Nanobody changes against gamma-soluble NSF attachment protein

The target is gamma-soluble NSF attachment protein from Mesangiospermae.

Target sequence: MLLSIWSLLLLWQRKIGNWSEVSDFYRRASELYNECGRPQPASDALAKGARALEETAPDEAIRLYTDACDILEEDGKEQMAFDLYRAATGVYVKLEK

Starting nanobody, numbered sequentially along the chain: QVQLQESGGGLVQAGGSLRLSCAASGSSISKYTTTWYRQAPGKQREWVATMSRRGRVVYASSVEGRFTLSRDNAKNTVYLQMNSLKPEDTAVYYCNLRYFTSEYWGQGTQVTVSS

Backbone model:
């Protein structure tokens, strides 16, 4: 529990200029789940990274949501994948502001 | 391991069209999320469009309706069809492939749109 709390703080900490470390962390977590045959946790890890980066790196958030959507579609979870695709387009709208 | 070669850039008059190619070797391009970026002199790199591994495309509003991102798996190549070009589209265009933590960049191809 305490290690999990510290891990969450490190995982979700965002700083100006460190978005690539946040993205790489969630991409690696997703990769490990995917290698273990766990597609829903793999997708969830990417979606968490995307939500963390919507303000600081919106183009990367779009890519993370897009990757999360692909994993769910490949696993046959089409409605969940559609929900993530809508999230990616929502970031696109915010980026235009 | 994965190598990218952009091509198709050049000089074109406003209102014209160009088709950029990003040819991959060393791995199948369909394994990757493909993104095009562009960078004009003195400006930050600008996101243009992203195509998912399954072919869904999201475009920047500045190019939506004018640019089309597509893929030919048999040729292991991604294309950016650019129509109704404007002088503000002048930039070096970069192809990016991403799969989890793996990321690959091309060296870029120059697009110049004259008025």
């Amino acid at each position: 529990m305490l290690l999990s709390i510290w891990s969450l703080l490190l995982l979700w900490q965002r700083k100006i200029g460190n978005w690539s470390e946040v993205s790489d962390f969630y991409r690696r977590a997703s990769e490990l789940y995917n290698e273990c045959g766990r597609p829903q946790p793999a997708s969830d890890a990417l979606a968490k990274g995307a939500r963390a980066l919507e303000e600081t790196a919106p183009d990367e958030a779009i890519r993370l949501y897009t990757d999360a959507c692909d994993i769910l579609e490949e696993d046959g979870k089409e409605q969940m994948a559609f929900d993530l695709y809508r999230a990616a387009t929502g970031v696109y709208v915010k980026l235009e502001k | 391991q994965v190598q990218l070669q952009e091509s198709g850039g050049g000089l074109v008059q406003a209102g014209g069209s160009l088709r950029l190619s990003c040819a991959a070797s060393g791995s199948s391009i369909s394994k990757y999320t493909t993104t095009w970026y562009r960078q004009a002199p003195g400006k930050q790199r600008e996101w243009v469009a992203t195509m998912s591994r399954r072919g869904r495309v999201v475009y920047a509003s500045s190019v939506e309706g004018r640019f089309t991102l597509s893929r030919d798996n048999a040729k292991n190549t991604v294309y950016l069809q650019m129509n109704s070009l404007k002088p503000e589209d002048t930039a070096v265009y970069y192809c990016n492939l991403r799969y989890f933590t793996s990321e690959y960049w091309g060296q870029g191809t120059q697009v110049t749109v004259s008025s």

All structures and outcomes here are computed predictions, not measurements.

Design 1. In the starting binder, T35 in CDR1 grazes target R63, while F100 in CDR3 rests against target S30, E31, N34 and I71 and hydrogen-bonds to R27 through its backbone. Evaluate the effect of T35W with F100N on affinity. Result: Predicted affinity decreases sharply, so the start remains the running best. W35 lies against target D59, I62 and R63, but N100 holds no lasting contact. Losing the aromatic ring may be costly, though this pair cannot separate the two changes.

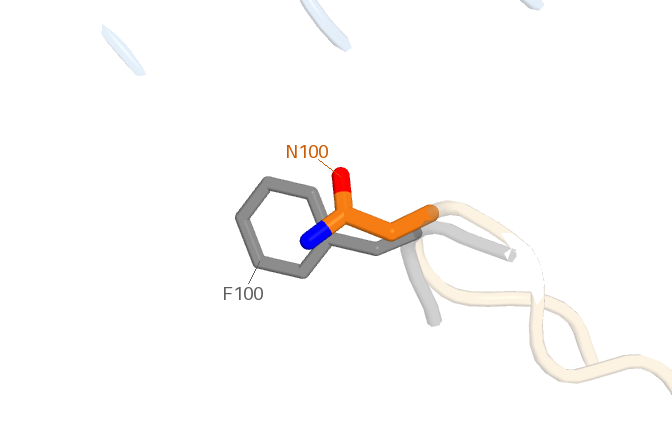
F100N with the old binder overlaid on the new pose, the old side chain gray and the new orange; target residues, blue in close-ups, are too distant to appear. Each close-up shows one of several predicted models, with close polar atoms joined by dashes; the text counts only contacts that most of the models share.

Design 2. Binder Y99 in CDR3 only brushes target N34. How would binding shift if the binder took on Y99D? Result: It would likely weaken greatly. D99 finds no stable partner, and binder R53 trades its salt bridge with target E74 for one with D67. The tyrosine may support the loop's shape, since its own slight contact hardly explains the loss.

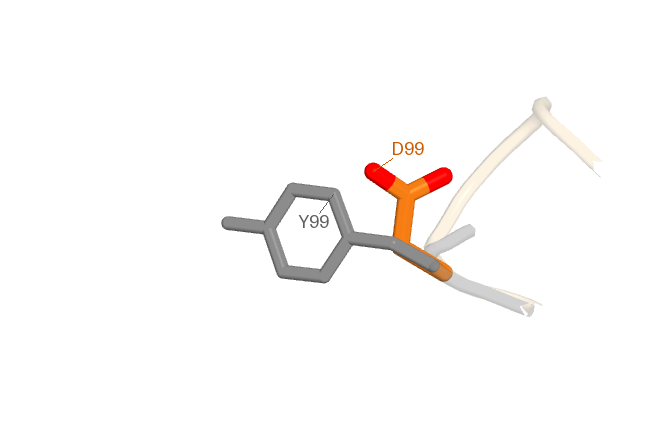
Y99D with the old binder overlaid on the new pose and no target residue near enough to draw.

Design 3. Binder F100 covers target S30, E31, N34 and I71. Does F100N alone undermine what the running best does well? Result: Yes, it severely undermines predicted binding. N100 merely skims target R27, the pose shifts, and binder R53 loses its salt bridge to target E74. A small polar amide probably cannot replace the ring's broad surface, and this change is enough to cause a large loss without T35W.

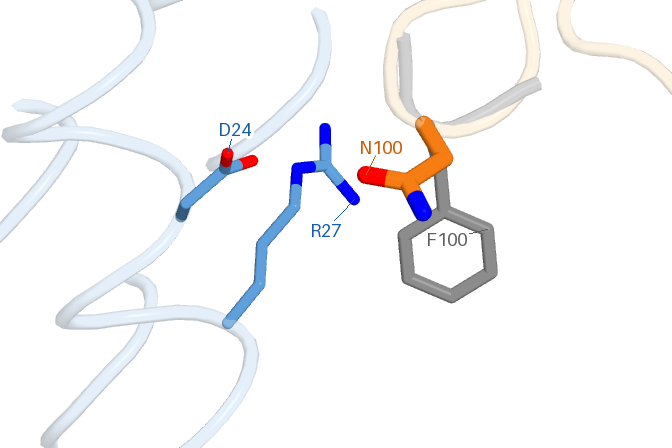
F100N with target D24 and R27, the old binder overlaid on the new pose.

Design 4. Binder Y59 in CDR2 makes a backbone hydrogen bond to target Y92. Consider Y59D. Does it raise, lower or preserve binding? Result: It raises predicted binding, and Y59D enters the running best. The aspartate has no persistent target contact, but binder V57 gains a backbone hydrogen bond to target Y85, and binder V58 now meets target T89. The benefit seems indirect, perhaps from this strand settling better against the target.

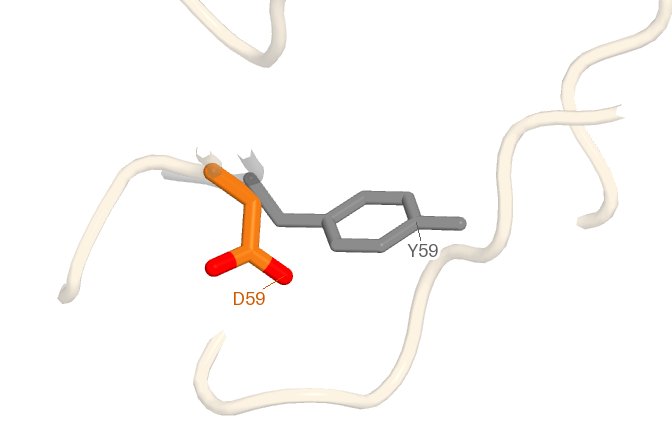
Y59D, with no target residue near enough to draw.

Design 5. Binder S52 in CDR2 hydrogen-bonds to target D70. Binder R98 in CDR3 forms a salt bridge with target D24, leans on R27, and sits near the positive charges of R27 and R63. Please excuse the basic question, but what do S52G and R98K together do to affinity? Result: They raise predicted affinity, and both join Y59D in the running best. G52 only grazes target T66 and D70, while K98 loses the salt bridge and keeps the same positive neighbors. These contacts do not explain the gain, and neither change can be credited alone.

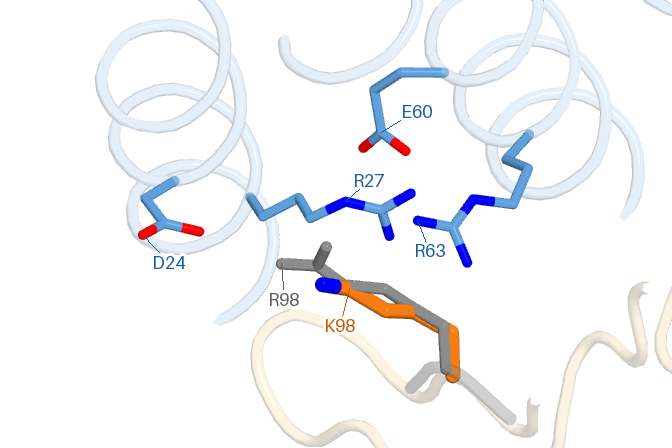
R98K with target D24, R27, E60 and R63.

Design 6. In CDR2, binder T50 rests on target T66, and binder R56 pairs with target E73 and lies against Y85. Say what T50Q with R56A does to the interaction. Result: It loosens the modelled interaction drastically, leaving no reliable pose. Glutamine may crowd the helix, and alanine cannot make the salt bridge, so either could be responsible.

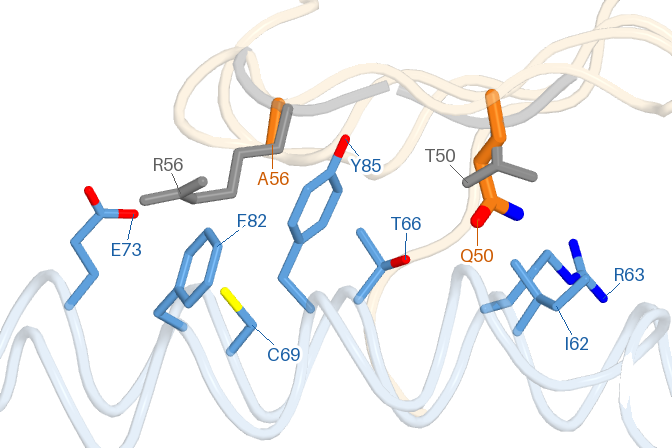
T50Q and R56A overlaid on the earlier pose, with target residues including T66, E73 and Y85.

Design 7. Binder G52 lies lightly against target T66 and D70, and binder N96 in CDR3 hydrogen-bonds to target R63. Evaluate the effect of G52Q with N96T on affinity. Result: Predicted affinity decreases steeply, and the binder cannot be placed with confidence. Glutamine may not fit where glycine sat, or threonine may fall short of target R63.

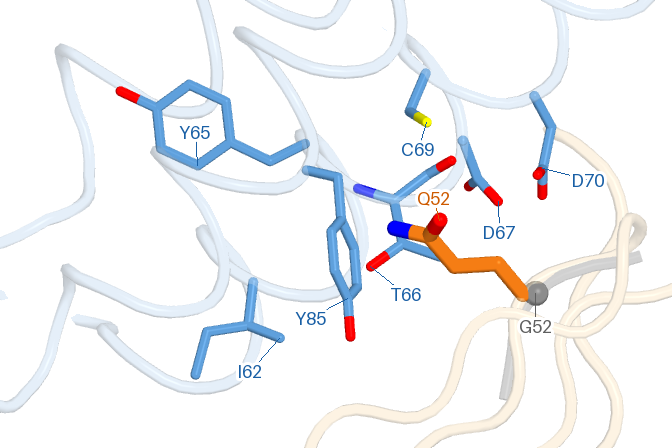
G52Q overlaid on the earlier pose, with target residues including T66, D67 and D70.

Design 8. Binder T50 sits against target T66. How would binding shift with T50D? Result: It would likely weaken a great deal. D50 scarcely reaches target R63 and T66, binder V57 loses its bond to target Y85, and binder V58 leaves target Y85 and A88. A poorly paired charge in this close space probably disturbs the neighboring strand.

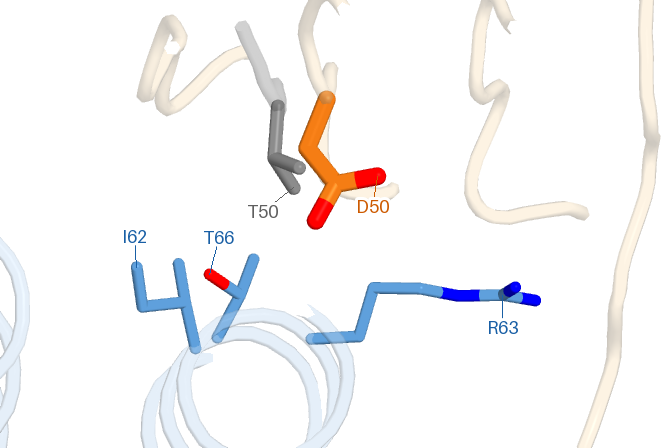
T50D with target I62, R63 and T66.

Design 9. Binder T101 in CDR3 leans on target R27. Does T101D undermine what the running best does well? Result: Yes, predicted binding suffers badly. D101 ends up near the like charge of target D24, and binder F100 loses its hold on target R27 and I71. Repulsion plausibly displaces the loop, even though target arginines are nearby.

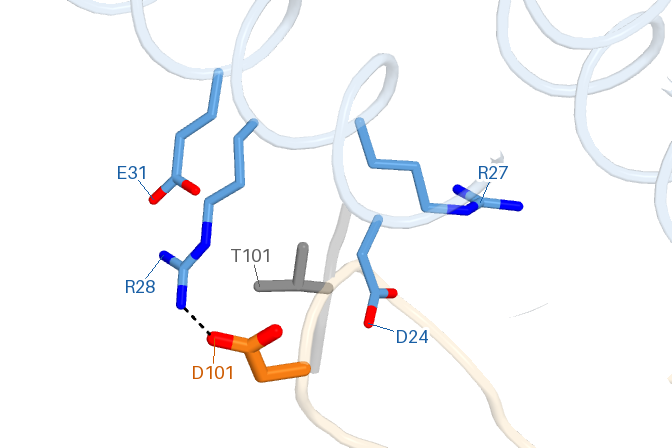
T101D with target D24, R27, R28 and E31.

Design 10. Binder V57 in CDR2 bonds to target Y85 through its backbone, and binder F100 spans target S30, E31, N34 and I71. Consider V57R with F100L. Does the pair raise, lower or preserve binding? Result: It lowers predicted binding. R57 retains the backbone bond, which needs no particular side chain. L100 keeps the backbone bond to target R27 but packs only against E31, suggesting that leucine covers too little surface.

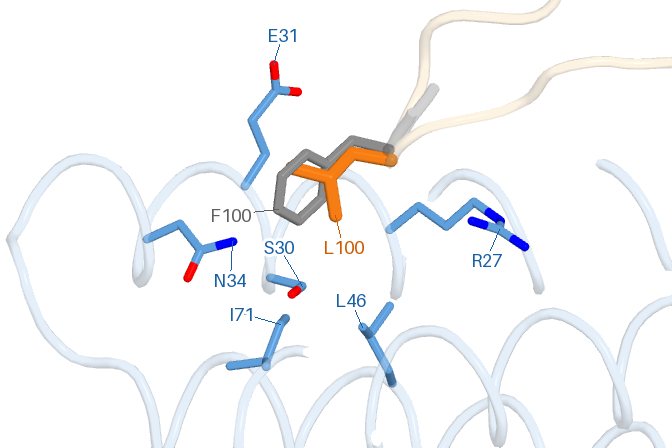
F100L with target R27, S30, E31, N34, L46 and I71.

Design 11. The running best still has F100 on that same target patch. Forgive the simple question, but what does F100L alone do to affinity? Result: It reduces predicted affinity, so a loss does not require V57R. L100 touches only target E31 and here lacks the backbone bond to R27. Leucine costs less than asparagine did on the starting binder, consistent with a need for both hydrophobicity and breadth.

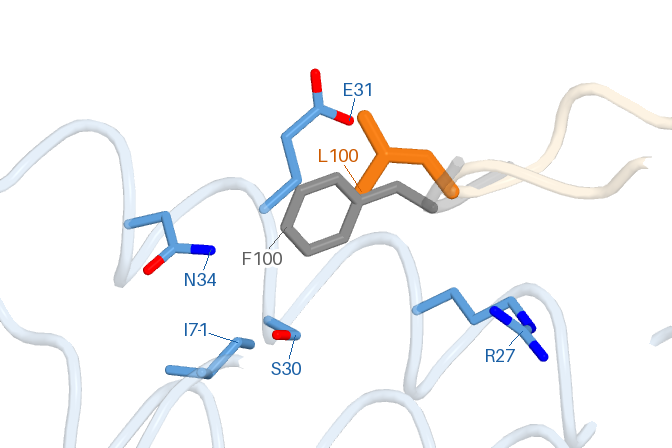
F100L with target R27, S30, E31, N34 and I71.

Design 12. Binder G52 makes only glancing contact with target T66 and D70. Say what G52D does to the interaction. Result: It loosens the modelled interaction severely, and no dependable pose emerges. Aspartate would add bulk and negative charge beside target D70. Together with design 7, this suggests little room for anything larger than the original serine.

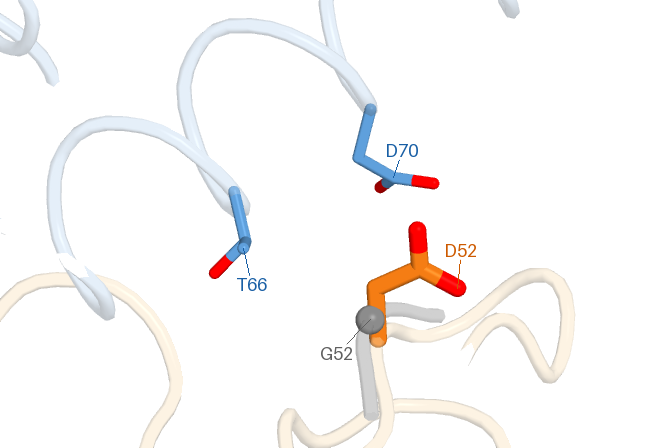
G52D with target T66 and D70.

Design 13. In the running best, binder T35 rests against target R63. Evaluate the effect of T35D on affinity. Result: Predicted affinity decreases greatly. D35 hardly meets the arginine and forms no salt bridge, while binder W47 in the framework loses target Y92 and binder V58 loses target A88. Burying an unpaired carboxylate probably costs more than the nearby positive charge repays.

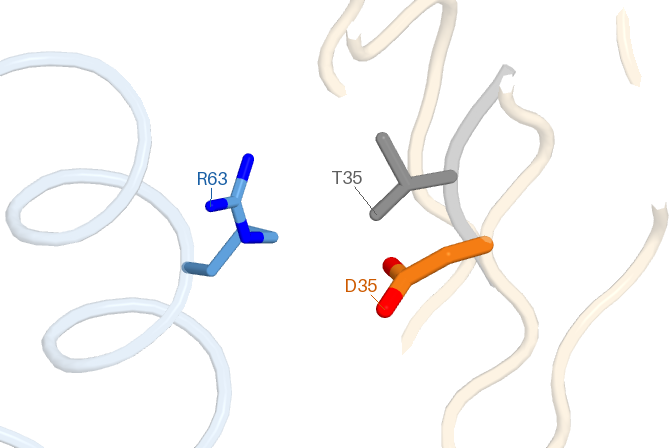
T35D with target R63.

Design 14. Binder R54 in CDR2 lies along target D70, E73 and E74. How would binding shift with R54S? Result: It would probably not shift, and the running best keeps R54. S54 hydrogen-bonds to target D70, which may offset the lost packing. This position appears not to need a positive charge despite its acidic surroundings.

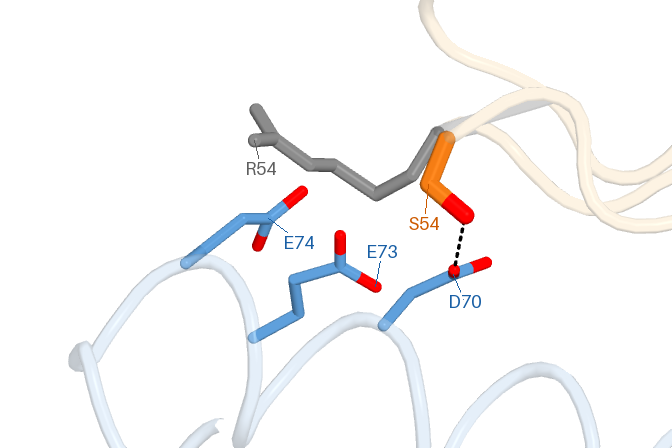
R54S with target D70, E73 and E74.

Design 15. Binder V58 in CDR2 nestles among target I62, Y85, A88 and T89. Does V58M undermine what the running best does well? Result: Yes, it undermines predicted binding. M58 keeps three of those partners but loses I62, and binder V57 gives up its backbone bond to target Y85. The longer side chain may nudge the strand out of place, at a cost that new contacts nearby do not cover.

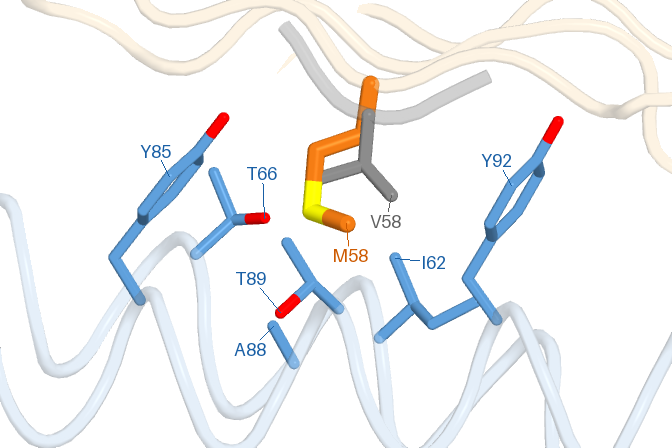
V58M with target I62, T66, Y85, A88, T89 and Y92.

Design 16. Binder N96 hydrogen-bonds to target R63, and binder T101 touches target R27. Consider N96M with T101A. Does the pair raise, lower or preserve binding? Result: It lowers predicted binding substantially. M96 has no lasting partner, A101 meets target R28 instead, and the salt bridge from binder E103 to target R63 disappears. Losing both polar links to that arginine is a plausible cause, although the changes are not separated.

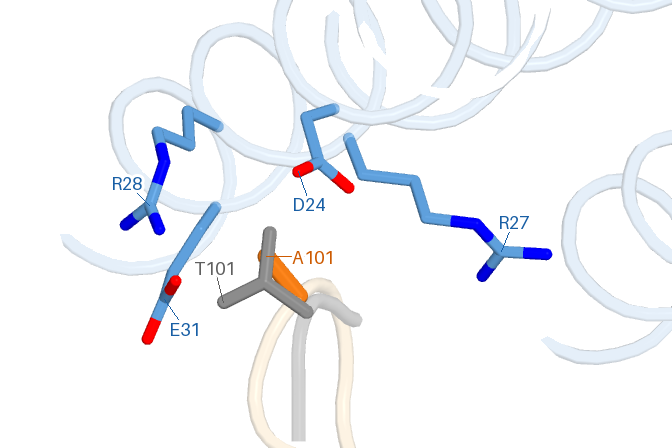
T101A with target D24, R27, R28 and E31.

Design 17. Binder R56 engages target E73 and Y85, while binder V58 contacts target I62, Y85, A88 and T89. Pardon the elementary question, but what do R56K and V58P do to affinity? Result: They reduce predicted affinity markedly. K56 lies against target E74 without the E73 salt bridge, and P58 makes no sustained contact. Proline may distort the strand, or lysine may be a poor substitute for arginine's flat charged group.

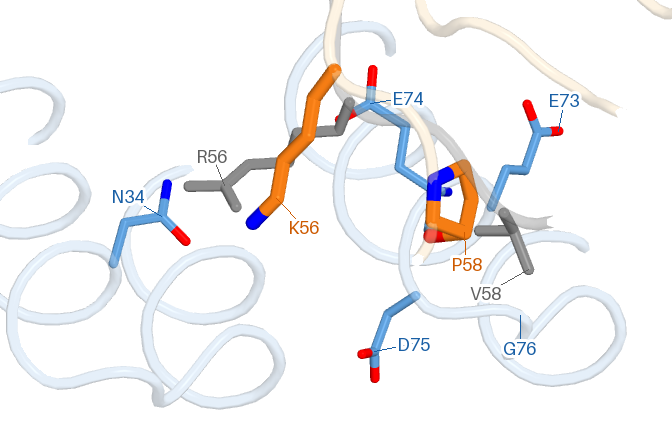
R56K and V58P with target residues including E73 and E74, the old binder overlaid on the new pose.

Design 18. Binder R53 in CDR2 packs and backbone-bonds against target D70 and forms a salt bridge with E74. Binder R54 lies along target D70, E73 and E74. Say what R53Y with R54L does to the interaction. Result: It loosens the modelled interaction greatly, and the binder adopts a different pose. Y53 moves to target S30, E31, N34 and I71, and L54 to target R27, E31, L46 and D67. Since R54S was tolerated, losing R53 is a reasonable suspect, but leucine at 54 may also contribute.

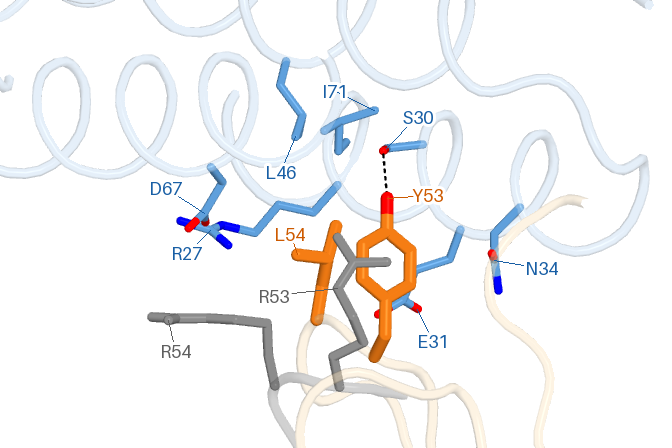
R53Y and R54L with target residues including R27, E31, N34 and I71, the old binder overlaid on the new pose.

The best overall is design 5, carrying Y59D, S52G and R98K. It has a confidently modelled interface and is predicted to bind far better than the start.

Final sequence: QVQLQESGGGLVQAGGSLRLSCAASGSSISKYTTTWYRQAPGKQREWVATMGRRGRVVDASSVEGRFTLSRDNAKNTVYLQMNSLKPEDTAVYYCNLKYFTSEYWGQGTQVTVSS

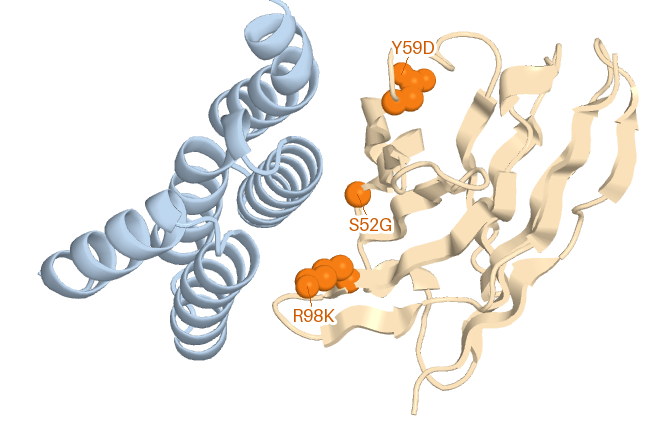
The final complex, with the target pale blue, the binder pale orange and the changed side chains as orange spheres.

Against this helical target, the predictions favor two well-fitted nonpolar contacts: an aromatic ring at binder position 100 over target S30, E31, N34 and I71, and a compact valine at binder 58 among target I62, Y85, A88 and T89. They also favor keeping binder R53 and R56 opposite target E74 and E73, and binder N96 and E103 beside target R63, though these residues were changed only in pairs or, for E103, not at all. Binder 54 accepts serine, and aspartate is preferred to tyrosine at binder 59, which then makes no direct contact. Glycine at 52 and lysine at 98 are supported as a pair.

The predictions favor small, uncharged side chains at binder 35, 50, 52 and 101, and tyrosine over aspartate at 99. Avoid aspartate at all five, leucine or asparagine at 100, and changes that disturb the backbone bond from binder V57 to target Y85.